Target, a glutaredoxin family protein: MGHIIFYTQPNCSLCDDAKLQISFAQEDINIKVTEVNIQQDDVLNELYCLSVPVLIDKDTGETIQEGNIDFVTIINFFESKYE

Starting nanobody, numbered sequentially: DVQLVESGGGLVQPGGSLRLSCAASGFLDYLLQMGWFRQAPGKEREFIGAIDLFGGDTFYAVSVKGRFTISRDNSKNTLYLQMNSLRPEDTAVYYCAAAPRYGTDYRDYNYWGQGTLVTVSS

Predicted structure:
């Protein structure tokens, strides 16, 4: 089972699009998503405010994708790790 | 929102042992690594060791390998540092740190406790 950390913020259309793309990936693969609003933590806001949406693989710390998120990239990332 | 509080520091004789605790609170689910650093007077913070919060792998600086052990109680969100065979040069303020990234340099860590003093002296 894969685990994504999803850094996001309110009033972010790319982040809204990313949430939808993540849901499409979940139809095909078993992944858990931890959604993190960066505006609730000054450290996270400083790290990610210019980058959100950002998807991190919690298992390895690798960036899966950022900015324009598509579900195919998410699926390919986890399939390459498990097969 | 992440808070770290160290405890367990004190005075101990050379050759003795001491166990430090670091209680973590707040929203922790995005953290990838926790670790221990120490700072002696007039020196920069020195990396001691870290634990990968997903896989549990530990990693140690050469200066403490074999004497210090990092462990974690997931049910309590508590990190431990077991220090054995303590020497006067281990005297320092010991800091717990956490990060949403991996690294061994103090600049890779974003959340810090206030530190606990360990004094090794006869």
């Amino acid at each position: 089972m894969g685990h994504i950390i999803f850094y996001t913020q309110p009033n972010c259309s790319l982040c809204d699009d990313a949430k939808l793309q993540i849901s499409f990936a979940q139809e095909d693969i078993n992944i858990k998503v931890t959604e993190v609003n960066i505006q609730q933590d000054d450290v996270l806001n400083e790290l990610y405010c210019l980058s959100v949406p950002v998807l991190i693989d919690k298992d390895t710390g690798e960036t899966i994708q950022e900015g324009n998120i598509d579900f195919v990239t998410i699926i390919n990332f986890f399939e390459s790790k498990y097969e | 929102d992440v808070q770290l509080v160290e405890s367990g520091g004190g005075l101990v004789q050379p050759g003795g042992s001491l166990r430090l605790s670091c209680a973590a609170s707040g929203f922790l689910d995005y953290l990838l690594q926790m670790g221990w650093f120490r700072q002696a007077p007039g020196k920069e913070r020195e990396f001691i060791g870290a634990i990968d919060l997903f896989g549990g792998d530990t990693f140690y600086a050469v200066s403490v390998k074999g004497r210090f052990t990092i462990s974690r109680d997931n049910s309590k969100n508590t990190l431990y540092l077991q220090m054995n065979s303590l020497r006067p040069e281990d005297t320092a303020v010991y800091y717990c740190a956490a990060a949403p990234r991996y690294g061994t340099d103090y600049r890779d860590y974003n959340y810090w406790g206030q530190g606990t003093l360990v004094t090794v002296s006869s």

All structures and binding outcomes described here were predicted by computation, and none was measured in an assay.

## Mutant 1: Tyr30Phe and Tyr111Asn

In the starting nanobody, the first template, CDR1 residue Tyr30 lay against target Ile5, Tyr7, Val36 and Leu44, and CDR3 residue Tyr111 against target Asp41 and Val43. Both tyrosines hydrogen-bonded to Asp41. In the Tyr30Phe/Tyr111Asn mutant, predicted recognition of the target was far poorer. No reliable binding geometry emerged, and the effects of the two mutations could not be separated.

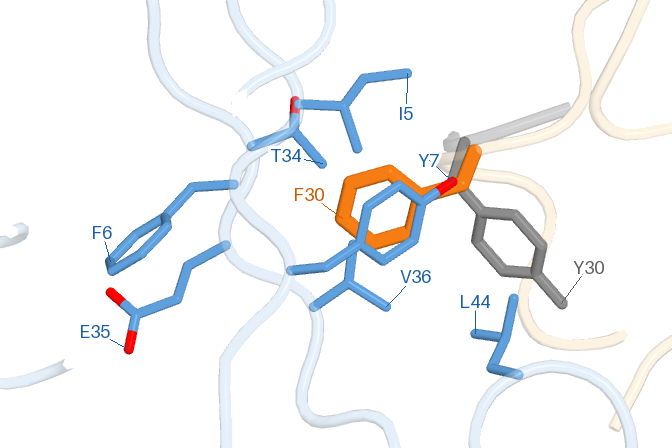
Tyr30Phe overlaid on the template's pose (old side chain gray, new orange), with target Ile5, Phe6, Tyr7, Thr34, Glu35, Val36 and Leu44 in blue. Dashes in these pictures mark polar contacts in a single prediction; some don't hold up in repeat predictions, and the text doesn't count them.

## Mutant 2: Tyr30Leu and Pro100Ser

Tyr30Leu removed the ring from the same hydrophobic patch, while Pro100Ser replaced a CDR3 proline that grazed target Tyr7 and Leu47. The mutant was expected to bind far more weakly than the template. It could not be placed with confidence, and either mutation may have been responsible.

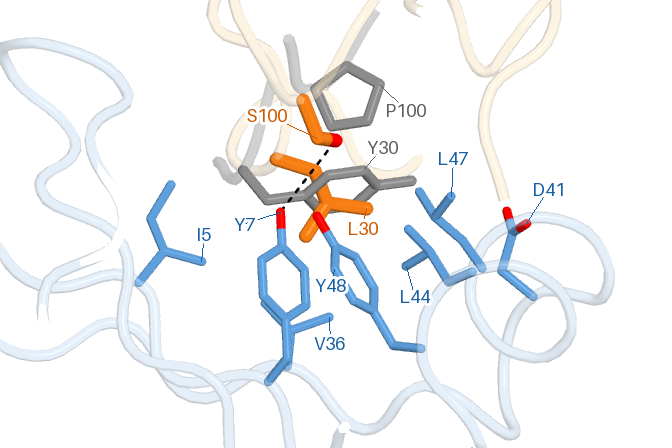
Tyr30Leu and Pro100Ser with target Ile5, Tyr7, Val36, Asp41, Leu44, Leu47 and Tyr48.

## Mutant 3: Tyr111Leu

Tyr111Leu changed only the tyrosine that met target Asp41 and Val43. The computed outcome was a greatly destabilized complex, with no dependable pose. Leucine is hydrophobic but lacks the ring and hydroxyl, so the loss of the Asp41 hydrogen bond was a plausible cause.

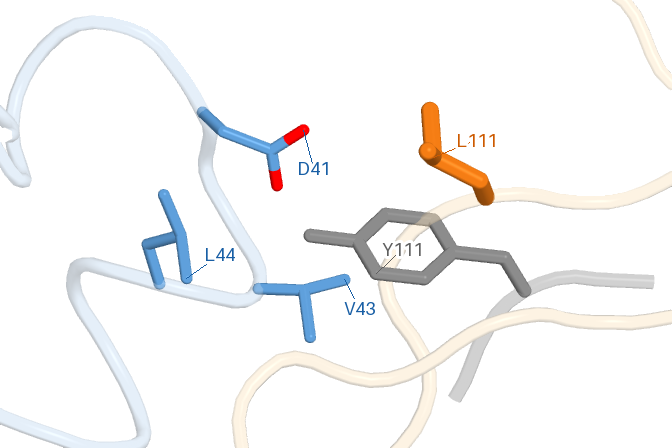
Tyr111Leu with target Asp41, Val43 and Leu44.

## Mutant 4: Tyr102Lys

Tyr102 in CDR3 rested on target loop residues Thr60 and Gly61. With Tyr102Lys, the nanobody ranked above the template in predicted binding and became the new template. The lysine made only slight contact with target Asp59 and Thr60, so packing did not explain the gain. Its positive charge may have suited the acidic Asp59.

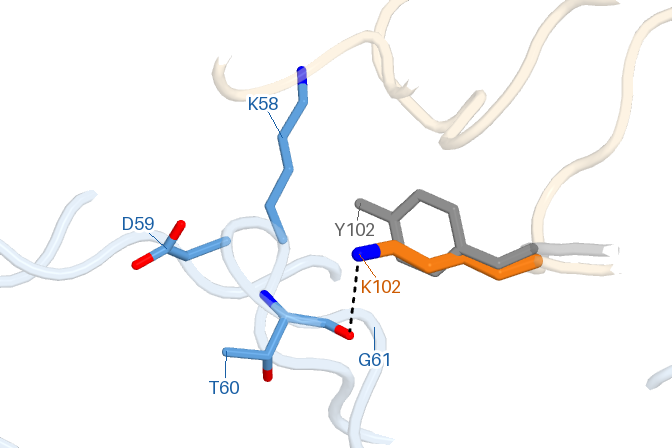
Tyr102Lys with target Lys58, Asp59, Thr60 and Gly61.

## Mutant 5: Arg101Thr

Arg101 in CDR3 only brushed target Leu47. Arg101Thr was predicted to leave affinity about the same and was not carried forward. The threonine made similarly marginal contact, with target Tyr48, suggesting that neither side chain contributed much.

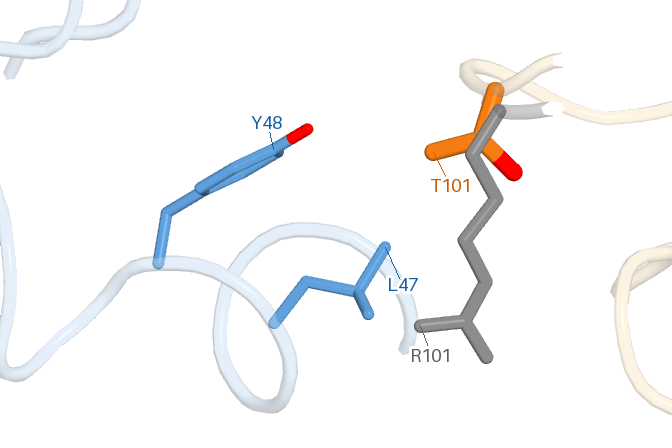
Arg101Thr with target Leu47 and Tyr48.

## Mutant 6: Tyr30Thr and Phe54Leu

Tyr30Thr replaced the ring on target Ile5, Tyr7, Val36 and Leu44, and Phe54Leu replaced a CDR2 ring lying against target Asp59. In this mutant, modelled recognition was poorer, and the pose was uncertain. A small polar threonine probably covered the hydrophobic patch badly, although neither mutation was tested alone.

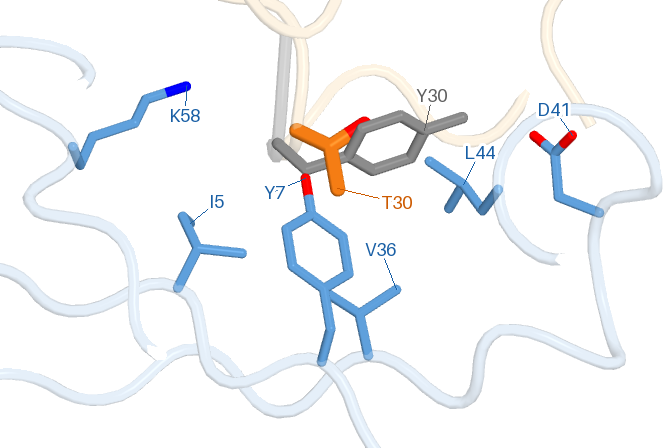
Tyr30Thr with target Ile5, Tyr7, Val36, Asp41, Leu44 and Lys58.

## Mutant 7: Tyr30Ile

Tyr30Ile put a branched aliphatic residue where tyrosine had covered the patch and bonded to target Asp41. Binding was expected to be weaker than the template's. Isoleucine still met target Tyr7, Val36 and Leu44, but lost Ile5 and the hydrogen bond. Binder Leu31 gained a backbone hydrogen bond to target Lys58, binder Leu32 shifted from Lys58 to Gly61, and binder Phe54 reached target Thr60. The patch may have preferred a broad aromatic face.

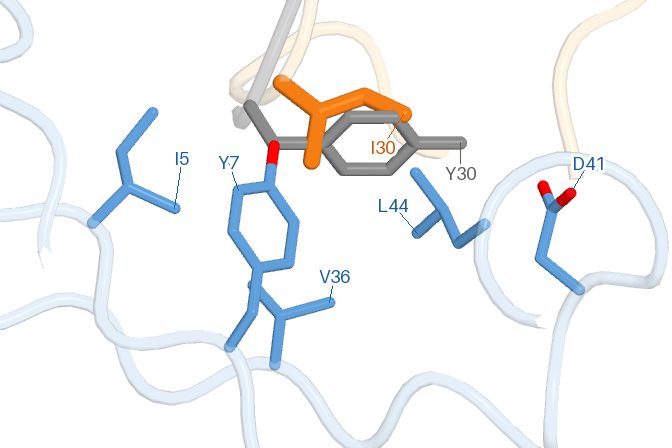
Tyr30Ile with target Ile5, Tyr7, Val36, Asp41 and Leu44.

## Mutant 8: Leu32Phe

Leu32 in CDR1 leaned on target Lys58. The predicted outcome of Leu32Phe was a less stable complex. The ring contacted target Ile56, Lys58 and Gly61, and the backbone of binder Leu31 bonded to Lys58. However, binder Phe27 lost target Val36 and binder Tyr30 lost target Tyr7, suggesting that the added bulk displaced other parts of CDR1.

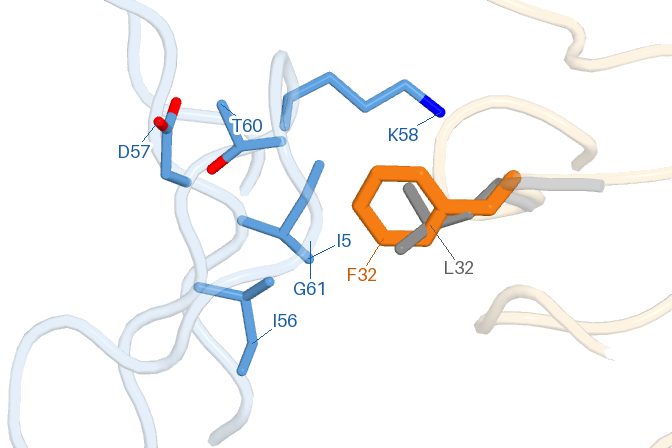
Leu32Phe with target Ile5, Ile56, Asp57, Lys58, Thr60 and Gly61.

## Mutant 9: Tyr111Trp

Tyr111Trp enlarged the aromatic residue that bonded to target Asp41 and lay against Val43. With this mutation, the nanobody ranked far below the template in predicted binding. No trustworthy pose was obtained. Aromatic character alone seemed insufficient, perhaps because the site required tyrosine's size and hydroxyl position.

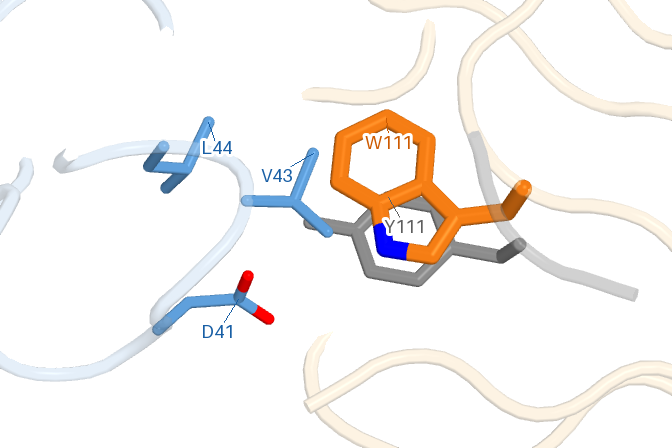
Tyr111Trp with target Asp41, Val43 and Leu44.

## Mutant 10: Leu31Gln

Leu31 in CDR1 made only glancing contact with target Lys58. Leu31Gln was predicted to reduce affinity sharply, and the complex could not be modelled reliably. So slight a contact did not explain the loss, though the leucine may have supported the shape of CDR1.

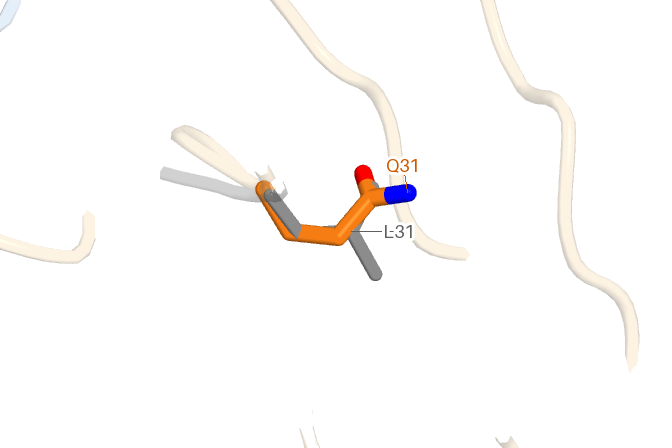
Leu31Gln, with no target residue near enough to be drawn.

## Mutant 11: Pro100Val

Binder Pro100 lightly touched target Tyr7, Leu47 and Tyr48. In the Pro100Val mutant, predicted recognition was far better, and this design became the template. Valine added only a faint contact with target Leu44. Elsewhere, binder Phe27 moved from target Val36 to Thr34, the backbone of binder Leu31 bonded to target Lys58, and binder Phe54 gained target His3. Replacing rigid proline with another nonpolar residue may have let the loops settle more favorably.

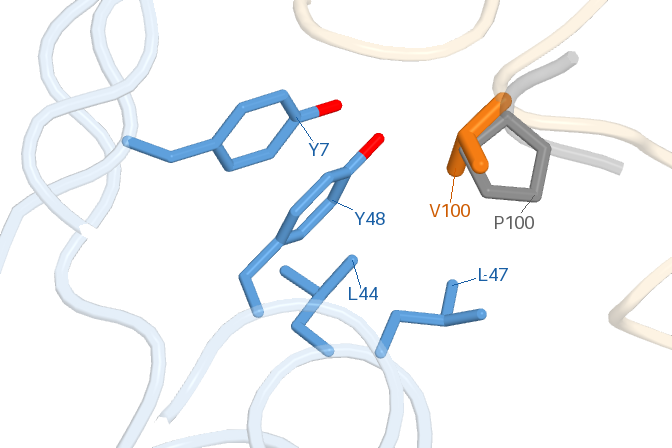
Pro100Val with target Tyr7, Leu44, Leu47 and Tyr48.

## Mutant 12: Leu32Gln

Leu32Gln placed a polar amide where leucine had rested on target Lys58. The mutant was expected to bind far more weakly than the template. Glutamine only skimmed target Ile56 and Gly61. Binder Val100 settled onto target Leu44 and Leu47, but binder Tyr30 and Phe54 lost target Ile5 and His3, respectively. Binder Lys102 also lost a hydrogen bond that it made in the template to the target's Asp59 backbone. Position 32 probably needed nonpolar contact with the aliphatic stem of Lys58.

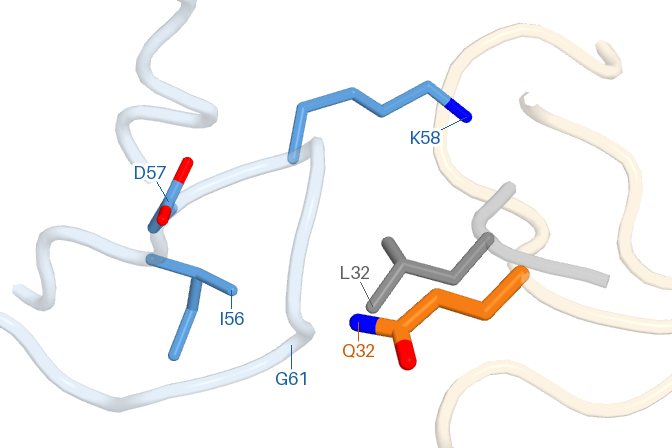
Leu32Gln with target Ile56, Asp57, Lys58 and Gly61.

## Mutant 13: Phe54Tyr

Binder Phe54 sat against target His3, Lys58 and Asp59. The computed outcome of Phe54Tyr was a destabilized complex. Tyrosine kept Lys58 and Asp59 and hydrogen-bonded to the backbone of target Met1, but the His3 contact and binder Leu31's bond to Lys58 disappeared. Accommodating the hydroxyl apparently cost more than its bond returned.

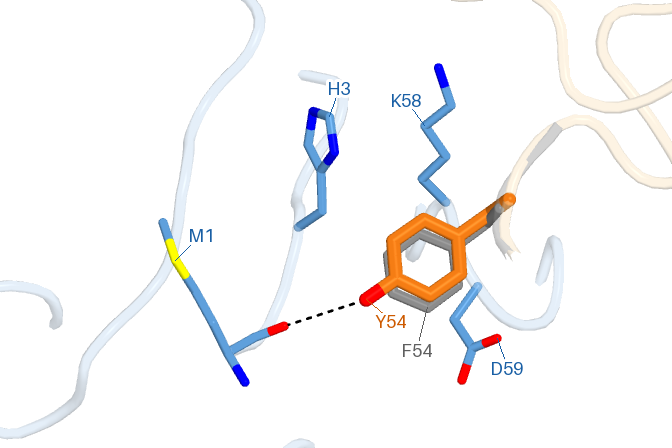
Phe54Tyr with target Met1, His3, Lys58 and Asp59.

## Mutant 14: Lys102His

Binder Lys102 hydrogen-bonded to the backbone of target Asp59 and lay along Thr60. With Lys102His, the nanobody ranked below the template in predicted binding. Histidine retained Thr60 but not the hydrogen bond, and binder Leu31 lost its bond to target Lys58. A shorter, mostly neutral side chain probably suited this loop less well.

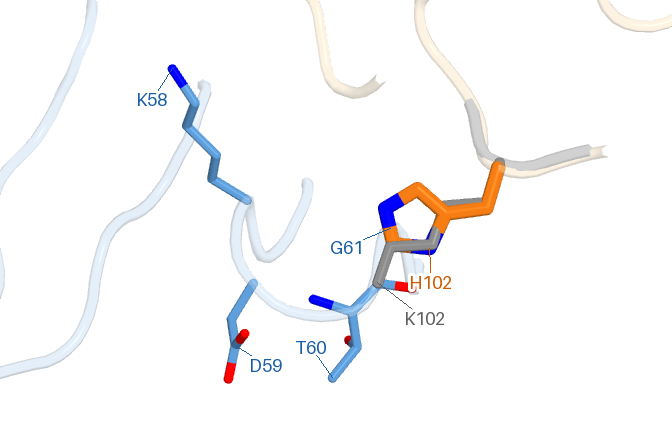
Lys102His with target Lys58, Asp59, Thr60 and Gly61.

## Mutant 15: Leu32Ile and Val100Pro

Leu32Ile altered the residue on target Lys58, and Val100Pro restored proline where valine grazed target Tyr7, Leu44, Leu47 and Tyr48. The pair was predicted to reduce affinity greatly. Both positions kept their contacts, and isoleucine added target Gly61. However, binder Phe27 and Phe54 lost target Thr34 and His3, respectively, and binder Lys102 lost its bond to target Asp59. Undoing Pro100Val likely contributed, while the effect of isoleucine remained unresolved.

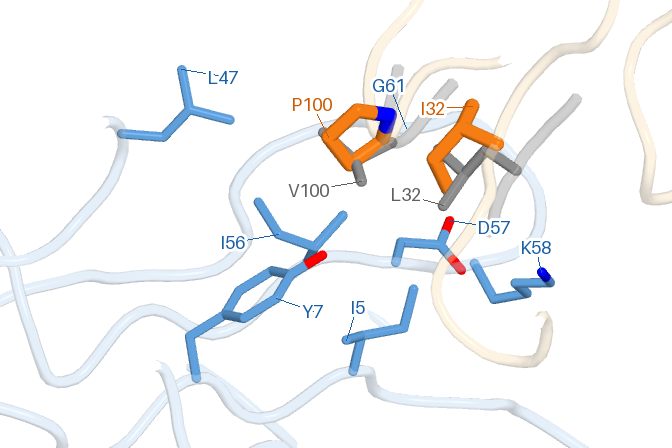
Leu32Ile and Val100Pro with target Ile5, Tyr7, Leu47, Ile56, Asp57, Lys58 and Gly61.

## Mutant 16: Tyr30Phe and Arg101Ser

Binder Tyr30 covered target Ile5, Tyr7, Val36 and Leu44 and bonded to Asp41, whereas binder Arg101 had no persistent target contact. In the Tyr30Phe/Arg101Ser mutant, predicted recognition was better, and both mutations were carried forward. Phenylalanine kept Tyr7, Val36 and Leu44, and serine formed no lasting contact. These contacts did not explain the gain, and neither mutation could be credited alone. The hydroxyl at position 30 appeared dispensable here, pointing to Tyr111Asn as the likelier liability in mutant 1.

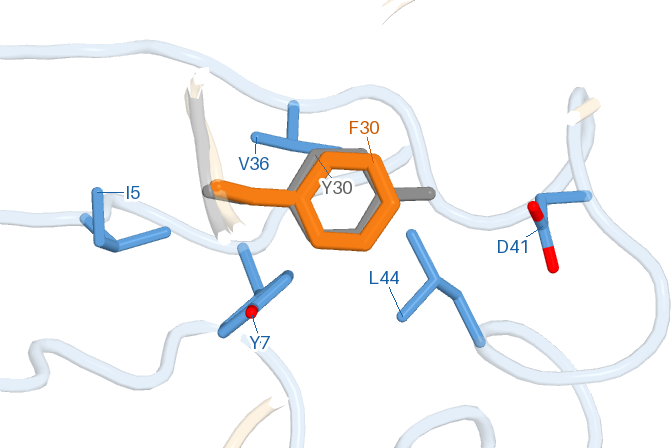
Tyr30Phe with target Ile5, Tyr7, Val36, Asp41 and Leu44.

## Mutant 17: Leu31Ile and Lys102Tyr

Binder Leu31 bonded through its backbone to target Lys58, while binder Lys102 engaged the target's Asp59 backbone and Thr60. The Leu31Ile/Lys102Tyr mutant was expected to bind far more weakly than the template. Tyrosine bonded to the backbones of target Lys58 and Asp59 and rested on Thr60 and Gly61, and binder Phe30 gained target Ile5. Isoleucine, however, lost the Lys58 bond, and binder Phe54 lost target His3. Branching near the CDR1 backbone, removal of the positive charge, or both may have outweighed the new contacts.

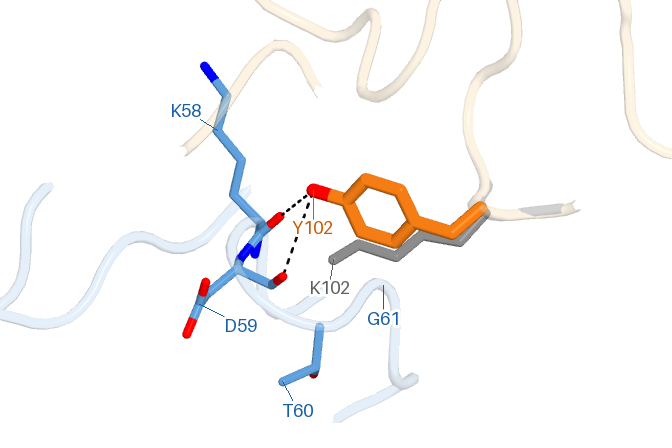
Lys102Tyr with target Lys58, Asp59, Thr60 and Gly61.

## Final design

The best design was mutant 16, which carried Tyr30Phe, Pro100Val, Arg101Ser and Tyr102Lys. Its interface was modelled with confidence, and it was predicted to bind far better than the starting nanobody.

Final sequence: DVQLVESGGGLVQPGGSLRLSCAASGFLDFLLQMGWFRQAPGKEREFIGAIDLFGGDTFYAVSVKGRFTISRDNSKNTLYLQMNSLRPEDTAVYYCAAAVSKGTDYRDYNYWGQGTLVTVSS

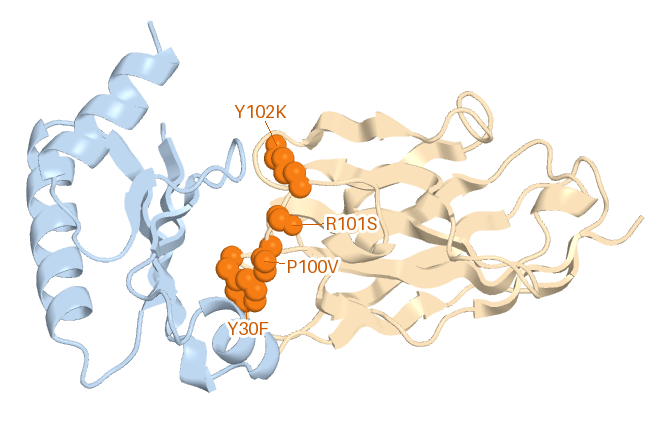
The final complex, with the target pale blue, the binder pale orange and side chains differing from the start as orange spheres.

## What the predictions favored

The predictions favored two aromatic anchors on the binder. Tyr111 bonded to target Asp41 and lay against Val43, while phenylalanine or tyrosine at position 30 covered target Tyr7, Val36 and Leu44. Beside that patch, valine was strongly preferred to proline at binder position 100, and binder Phe27 added contact with target Thr34.

Around the target loop from Lys58 to Gly61, the favored binder offered backbone hydrogen bonds from Asp29 and Leu31 to Lys58, a leucine at 32, a phenylalanine at 54 that also reached target His3, and a long, positively charged lysine at 102. Binder position 101 tolerated small polar residues.

The predictions argued against replacing Tyr111, removing the ring at 30, placing glutamine at 31 or 32, enlarging 32 to phenylalanine, adding a hydroxyl at 54, or giving up the lysine at 102. Extra local contacts often brought no predicted benefit when others were lost elsewhere in the interface.